# A nanobody against a Verticillium cupin

A methionine on one of the target's helices is the landmark of this site, lying between a proline-rich loop and a hydrophobic helical face. The target is a cupin type-2 domain-containing protein from Verticillium longisporum, and the binder is a nanobody. Nothing here has been assayed: all structures and effects on binding are model predictions.

Target sequence: MPLRGPVSVTAYKKSTAEIVQIGPMTGYIYEDGSHTDTRVGCATLEIPPGVKGPPMHWHRFHDELFFIVKGTVRFSTPEGDTDLQAGELMVVPPRAVHTFSNPSETEGAEFYMTATPGYYIDYFRMLGKITADRAKLTTAETEHLMALFGTYPPEVESEP

Starting nanobody: QVQLQESGGGLVQAGGSLRLSCAASGNTNSISAMGWYRQAPGKERELVASISWFGFTNYADSVKGRFTISRDNAKNTVYLQMNSLKPEDTAVYYCAAATGPSWFSVEIEESEYVYWGQGTQVTVSS

Numbering runs sequentially along each chain, not by an antibody scheme. The methionine is target M146, and the binder's CDR3 gathers around it with P101, W103 and F104. Each step mutates the best design so far, the incumbent, and is judged against it.

## The proline-rich loop and M146

Step 1 pairs W53V in CDR2 with W103F in CDR3, and the predicted effect is lower affinity. Binder W53 lies against target M25, G53, P54 and P55 and hydrogen-bonds to the backbone of K52 and G53, whereas valine reaches only K52. F103 keeps target P54 and P55 but gives up the tryptophan's contacts with H57, M146 and T151. Both side chains cover less surface, and either could account for the loss.

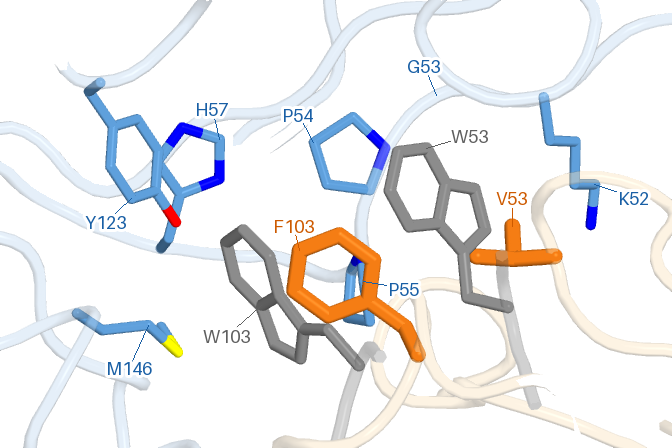
W53V and W103F beside target K52, P54, P55, H57 and M146, with old side chains gray, new ones orange and target residues blue. Dashes in these pictures mark polar contacts in a single prediction; the text counts only contacts that most of the models share.

Step 2 tries W103G alone, and the computed outcome for target engagement is a loss. Glycine makes no lasting contact where the indole spans the target's proline-rich loop and M146. Neighbouring binder F104 also loses target I130. A large ring seems useful for bridging these surfaces, and the starting design remains the incumbent.

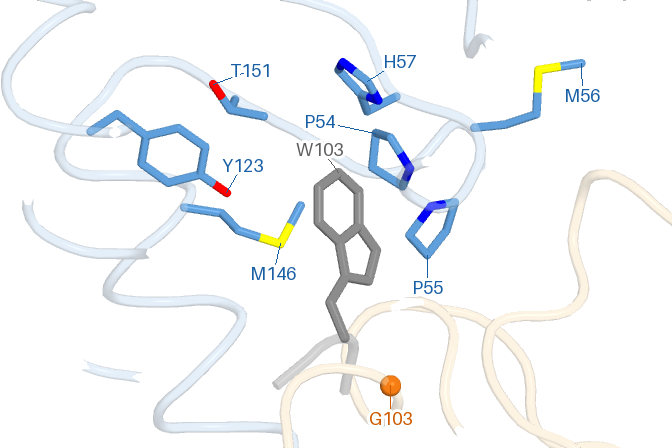
W103G with target P54, P55, H57, M146 and T151.

In step 3, the P101Y form of the binder is predicted to grip the target far more tightly. Proline touches target T139, E143 and M146. Tyrosine keeps the latter two and extends to P153 and V156, plausibly burying nonpolar surface beyond proline's reach. Further along CDR3, binder E107 gains a backbone hydrogen bond with target L137, so some benefit may come from how the loop settles. P101Y is carried forward.

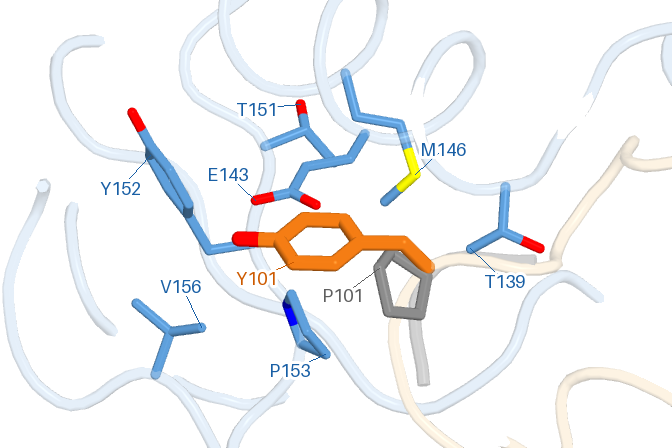
P101Y among target T139, E143, M146, P153 and V156.

## CDR2 and the T139 surface

Step 4 introduces S30T in CDR1 and F54T in CDR2, and the modelled result is a steep decline in binding. Binder S30 only grazes target P55 and M56, and threonine makes no consistent contact there. F54 rests against target I22, G23 and L127, of which the small, polar T54 retains only G23. The binder also repositions, losing the backbone hydrogen bond from its N29 to target M56. Lost hydrophobic cover is a likely cause, though this step cannot separate the mutations.

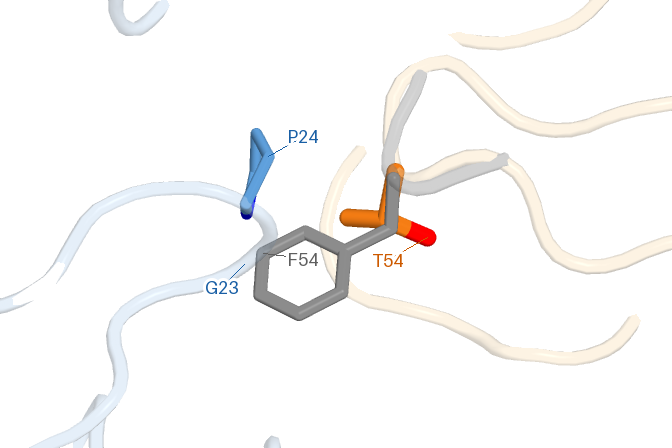
F54T near target G23 and P24, with the old binder superimposed on the new pose.

Step 5 combines I108F and E112Q in CDR3, which sharply lowers predicted affinity. Binder I108 just brushes target T139, and phenylalanine finds no stable partner. Q112 preserves the glutamate's hydrogen bond to T139 but not its close packing. Elsewhere, binder T99 loses its hydrogen bond to target E155, and W53 loses P55. The local changes look too modest to explain so large a drop.

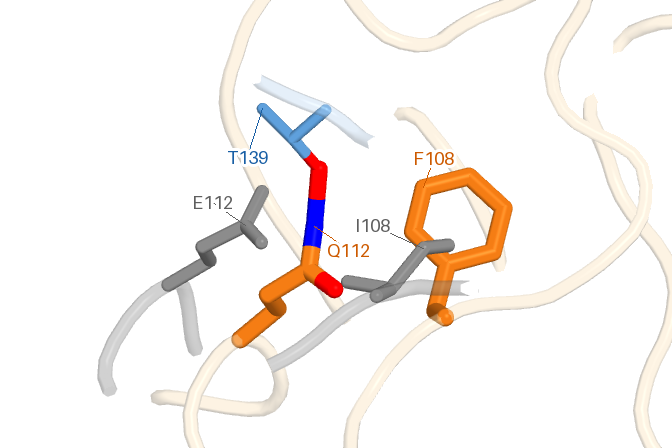
I108F and E112Q beside target T139.

Step 6 is S105Y, and its computed outcome is a heavy loss. The binder's serine hydrogen-bonds to target T139 and T142. Tyrosine instead leans on L137 and bonds to its backbone, while the whole binder moves and N29 again loses its backbone bond to target M56. The likely reading is that a ring does not fit where CDR3 runs so close to the target.

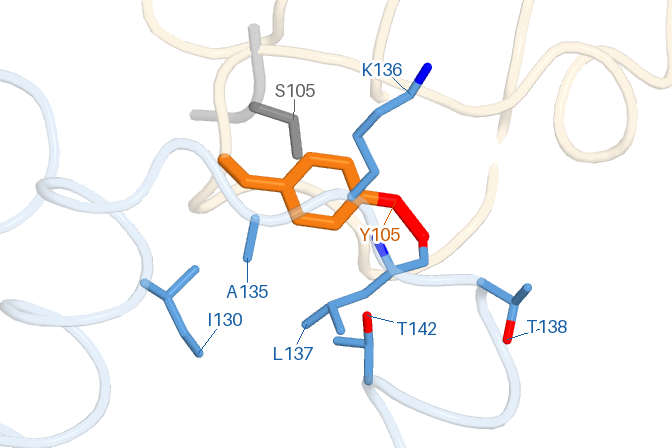
S105Y near target L137, T138 and T142, with the old binder overlaid on the new pose.

## CDR1 and position 105

In step 7, the N29D form is expected to hold the target about as tightly as the incumbent. Aspartate retains the asparagine's backbone bond with target M56 and its contacts with M56 and T99. It adds a salt bridge to target K52 but also sits near the negative charge of target D81. Attraction and repulsion may cancel, and the mutation is not kept.

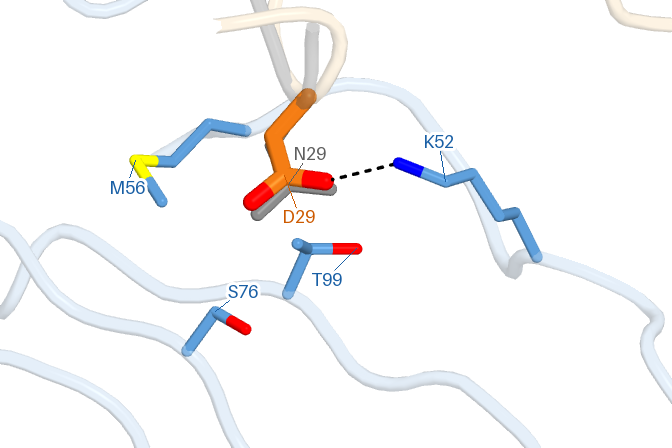
N29D with target K52, M56, S76 and T99.

Step 8 introduces S105A, and the model gives an improvement in binding. Alanine gives up the serine's hydrogen bonds to target T139 and T142 and sits only lightly against L137, T138, T139 and T142. The contacts alone do not explain the gain. Perhaps those bonds barely repay the cost of stripping water from the hydroxyl. Taken with S105Y, this suggests that small size matters more here than hydrogen bonding. S105A joins P101Y in the incumbent.

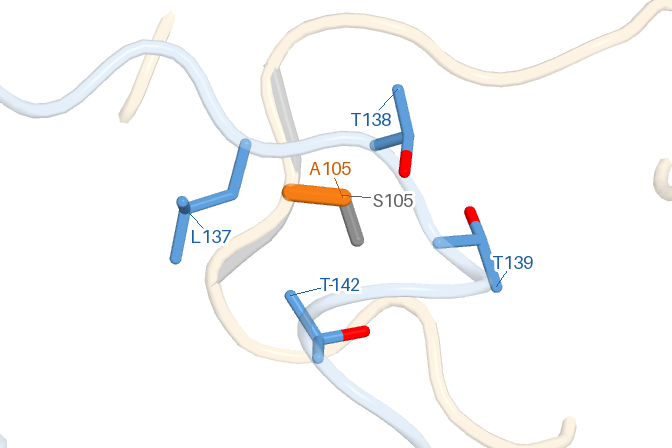
S105A beside target L137, T138, T139 and T142.

Step 9 tests S30T by itself, and it leaves predicted affinity essentially unchanged. Serine skims target P55 and M56, and threonine skims only P55, so little is at stake. The incumbent stands. This points to F54T as the likelier source of the loss in step 4, although the background now differs by S105A.

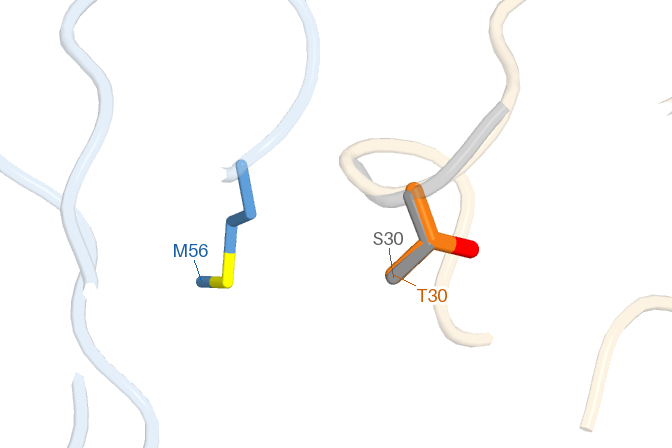
S30T next to target M56.

## The hydrophobic helical face

Step 10 joins S30R with F104W, and the modelled outcome is a large loss. Binder R30 replaces a glancing contact with a salt bridge to target E155. F104 nestles among target L127, I130, L137, T142, L145 and M146, and tryptophan keeps all but M146. The binder sits differently, and CDR1 loses its hydrogen bonds from T28 to target K52 and from N29 to M56. The indole may be too large for the pocket, or the arginine may displace CDR1. In either case, the new salt bridge does not compensate.

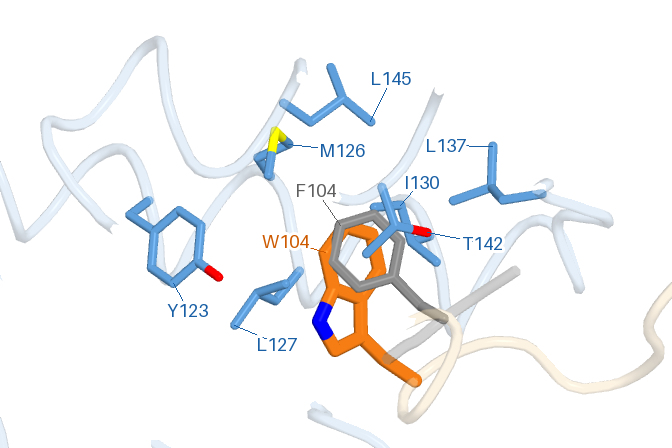
F104W among target M126, L127, I130, L137, T142 and L145.

In step 11, the binder carrying F54L and F56L is predicted to grip more tightly. L54 keeps target I22 and exchanges G23 and L127 for I130. L56 leaves the phenylalanine's place against target I130 and T131 and lies along R134. Leucine stays hydrophobic, unlike the threonine tried at 54, and may fit this surface more comfortably than a flat ring. Neither mutation can be credited alone, and both enter the incumbent.

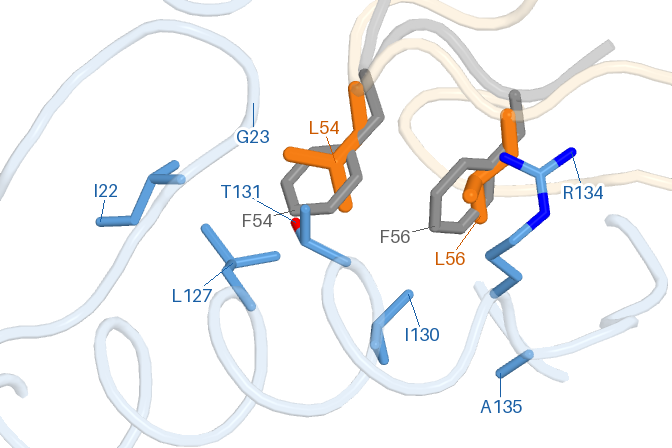
F54L and F56L with target I22, L127, I130, T131 and R134.

## The rim of the interface

Step 12 introduces S32Q in CDR1, and what follows is a steep decline in computed binding. Glutamine presses against target P55, which serine only grazes. Meanwhile binder N29 loses a hydrogen bond to target S76, and A105 loses contact with T139. The longer polar side chain may crowd the proline-rich loop and unsettle contacts elsewhere.

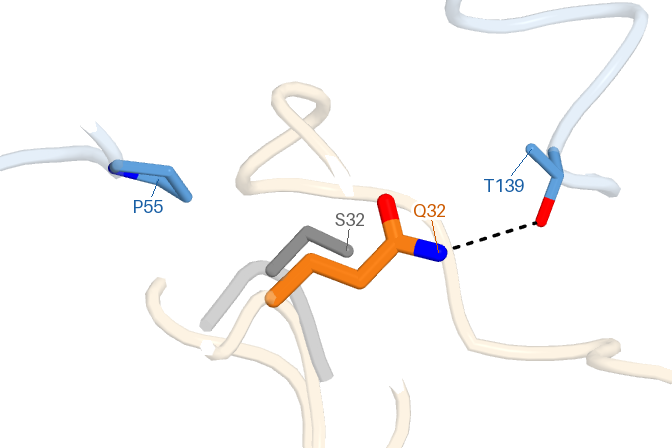
S32Q with target P55 and T139.

Step 13 makes T57R in CDR2 and S102Y in CDR3, lowering predicted affinity. Binder T57 lightly touches target R134, while arginine makes no lasting contact and may be repelled by that like charge. Y102 turns the serine's faint contact with target T139 into a close one, but binder A105 loses its own packing there. The ring may merely trade one contact for another, and the cause stays unresolved.

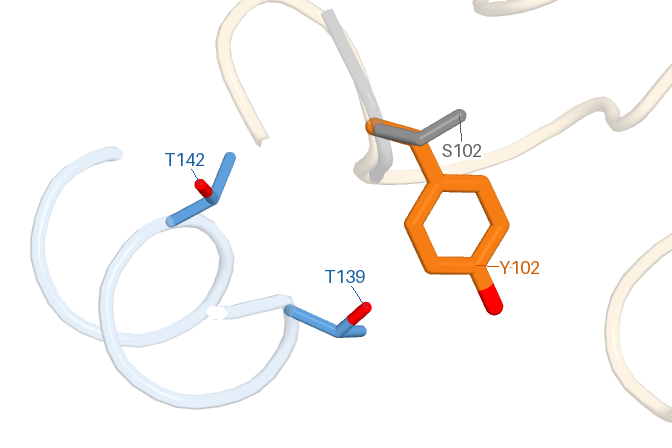
S102Y beside target T139 and T142.

Step 14 couples T99Y with G100S in CDR3, and the expected outcome is a major loss. Y99 keeps the threonine's hydrogen bond to target E155 and also lies against that residue. Binder G100 passes close to target P153 and E155, whereas serine brushes P55. Further off, binder N29 loses its bond to target K52, and L54 loses I130. Added bulk or the loss of glycine's backbone freedom could distort CDR3.

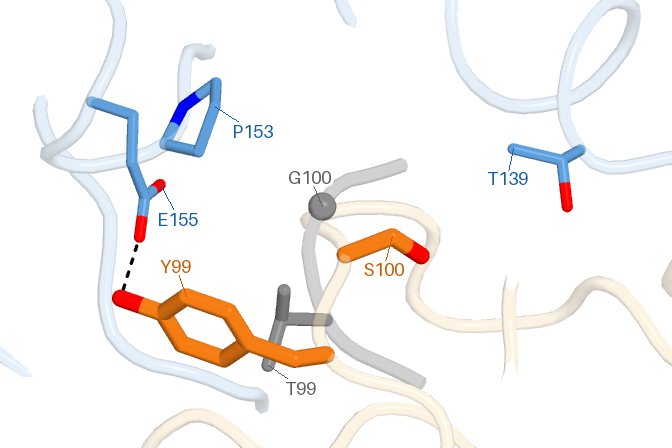
T99Y and G100S near target P153 and E155.

In step 15, the form with S30F and S32Y is modelled as gripping far less tightly. Both binder serines only skim target P55. F30 reaches target M56 and P154, while Y32 makes no more contact than serine does. CDR1 loses the hydrogen bonds from T28 and N29 to target K52, and from N29 to S76. One or both rings probably push the loop out of position, and neither is kept.

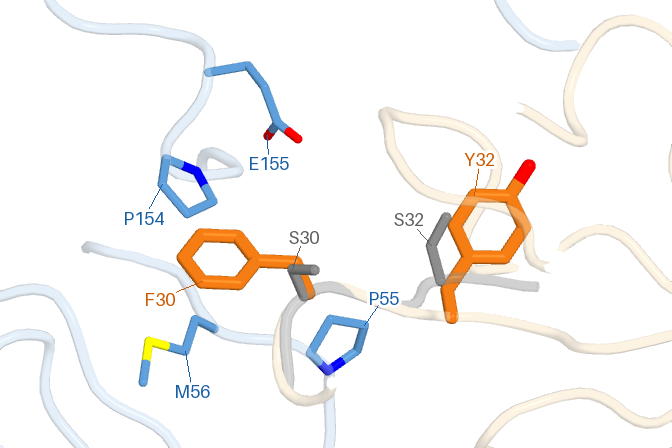
S30F and S32Y around target P55, M56, P154 and E155.

## What this target wants

The best design is the incumbent from step 11, carrying F54L, F56L, P101Y and A105 in place of S105. Its predicted binding is far better than the start's, and its interface is modelled with confidence.

Final nanobody: QVQLQESGGGLVQAGGSLRLSCAASGNTNSISAMGWYRQAPGKERELVASISWLGLTNYADSVKGRFTISRDNAKNTVYLQMNSLKPEDTAVYYCAAATGYSWFAVEIEESEYVYWGQGTQVTVSS

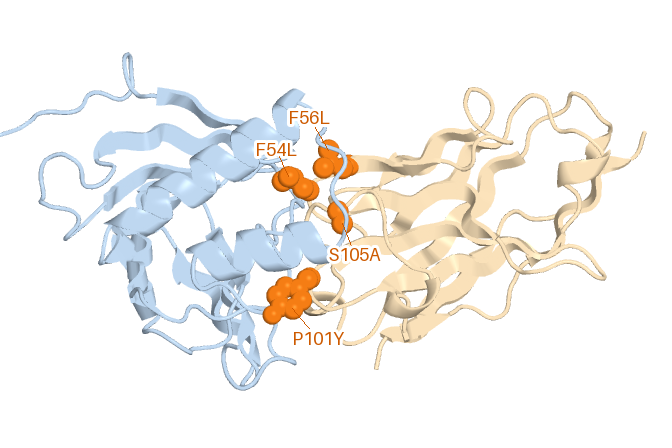
The final complex, with the target pale blue, the binder pale orange and side chains that differ from the start as orange spheres.

The predictions favor an aromatic CDR3 core around target M146. Binder Y101, the largest single gain, reaches toward target P153 and V156. W103 bridges to P54 and P55, and F104 fills the hydrophobic pocket between L127 and M146. In CDR2, they favor keeping W53 against the proline-rich loop, with leucines at 54 and 56 facing target I22, I130 and R134. Support for W53, F104 and the leucines comes from contacts and paired mutations, so their individual contributions are less certain.

Around that core, the predictions favor small side chains: alanine at binder 105, serine or threonine at 30, and serine at 32. They also favor preserving CDR1's hydrogen bonds to target K52, M56 and S76, and the CDR3 backbone pairing with L137. The changes to avoid are shrinking W103, adding bulk at 32 or 105 and, more tentatively, placing a small polar residue at 54. Neither added salt bridge comes with better predicted binding, so a new contact is best judged by what it does to the rest of the interface.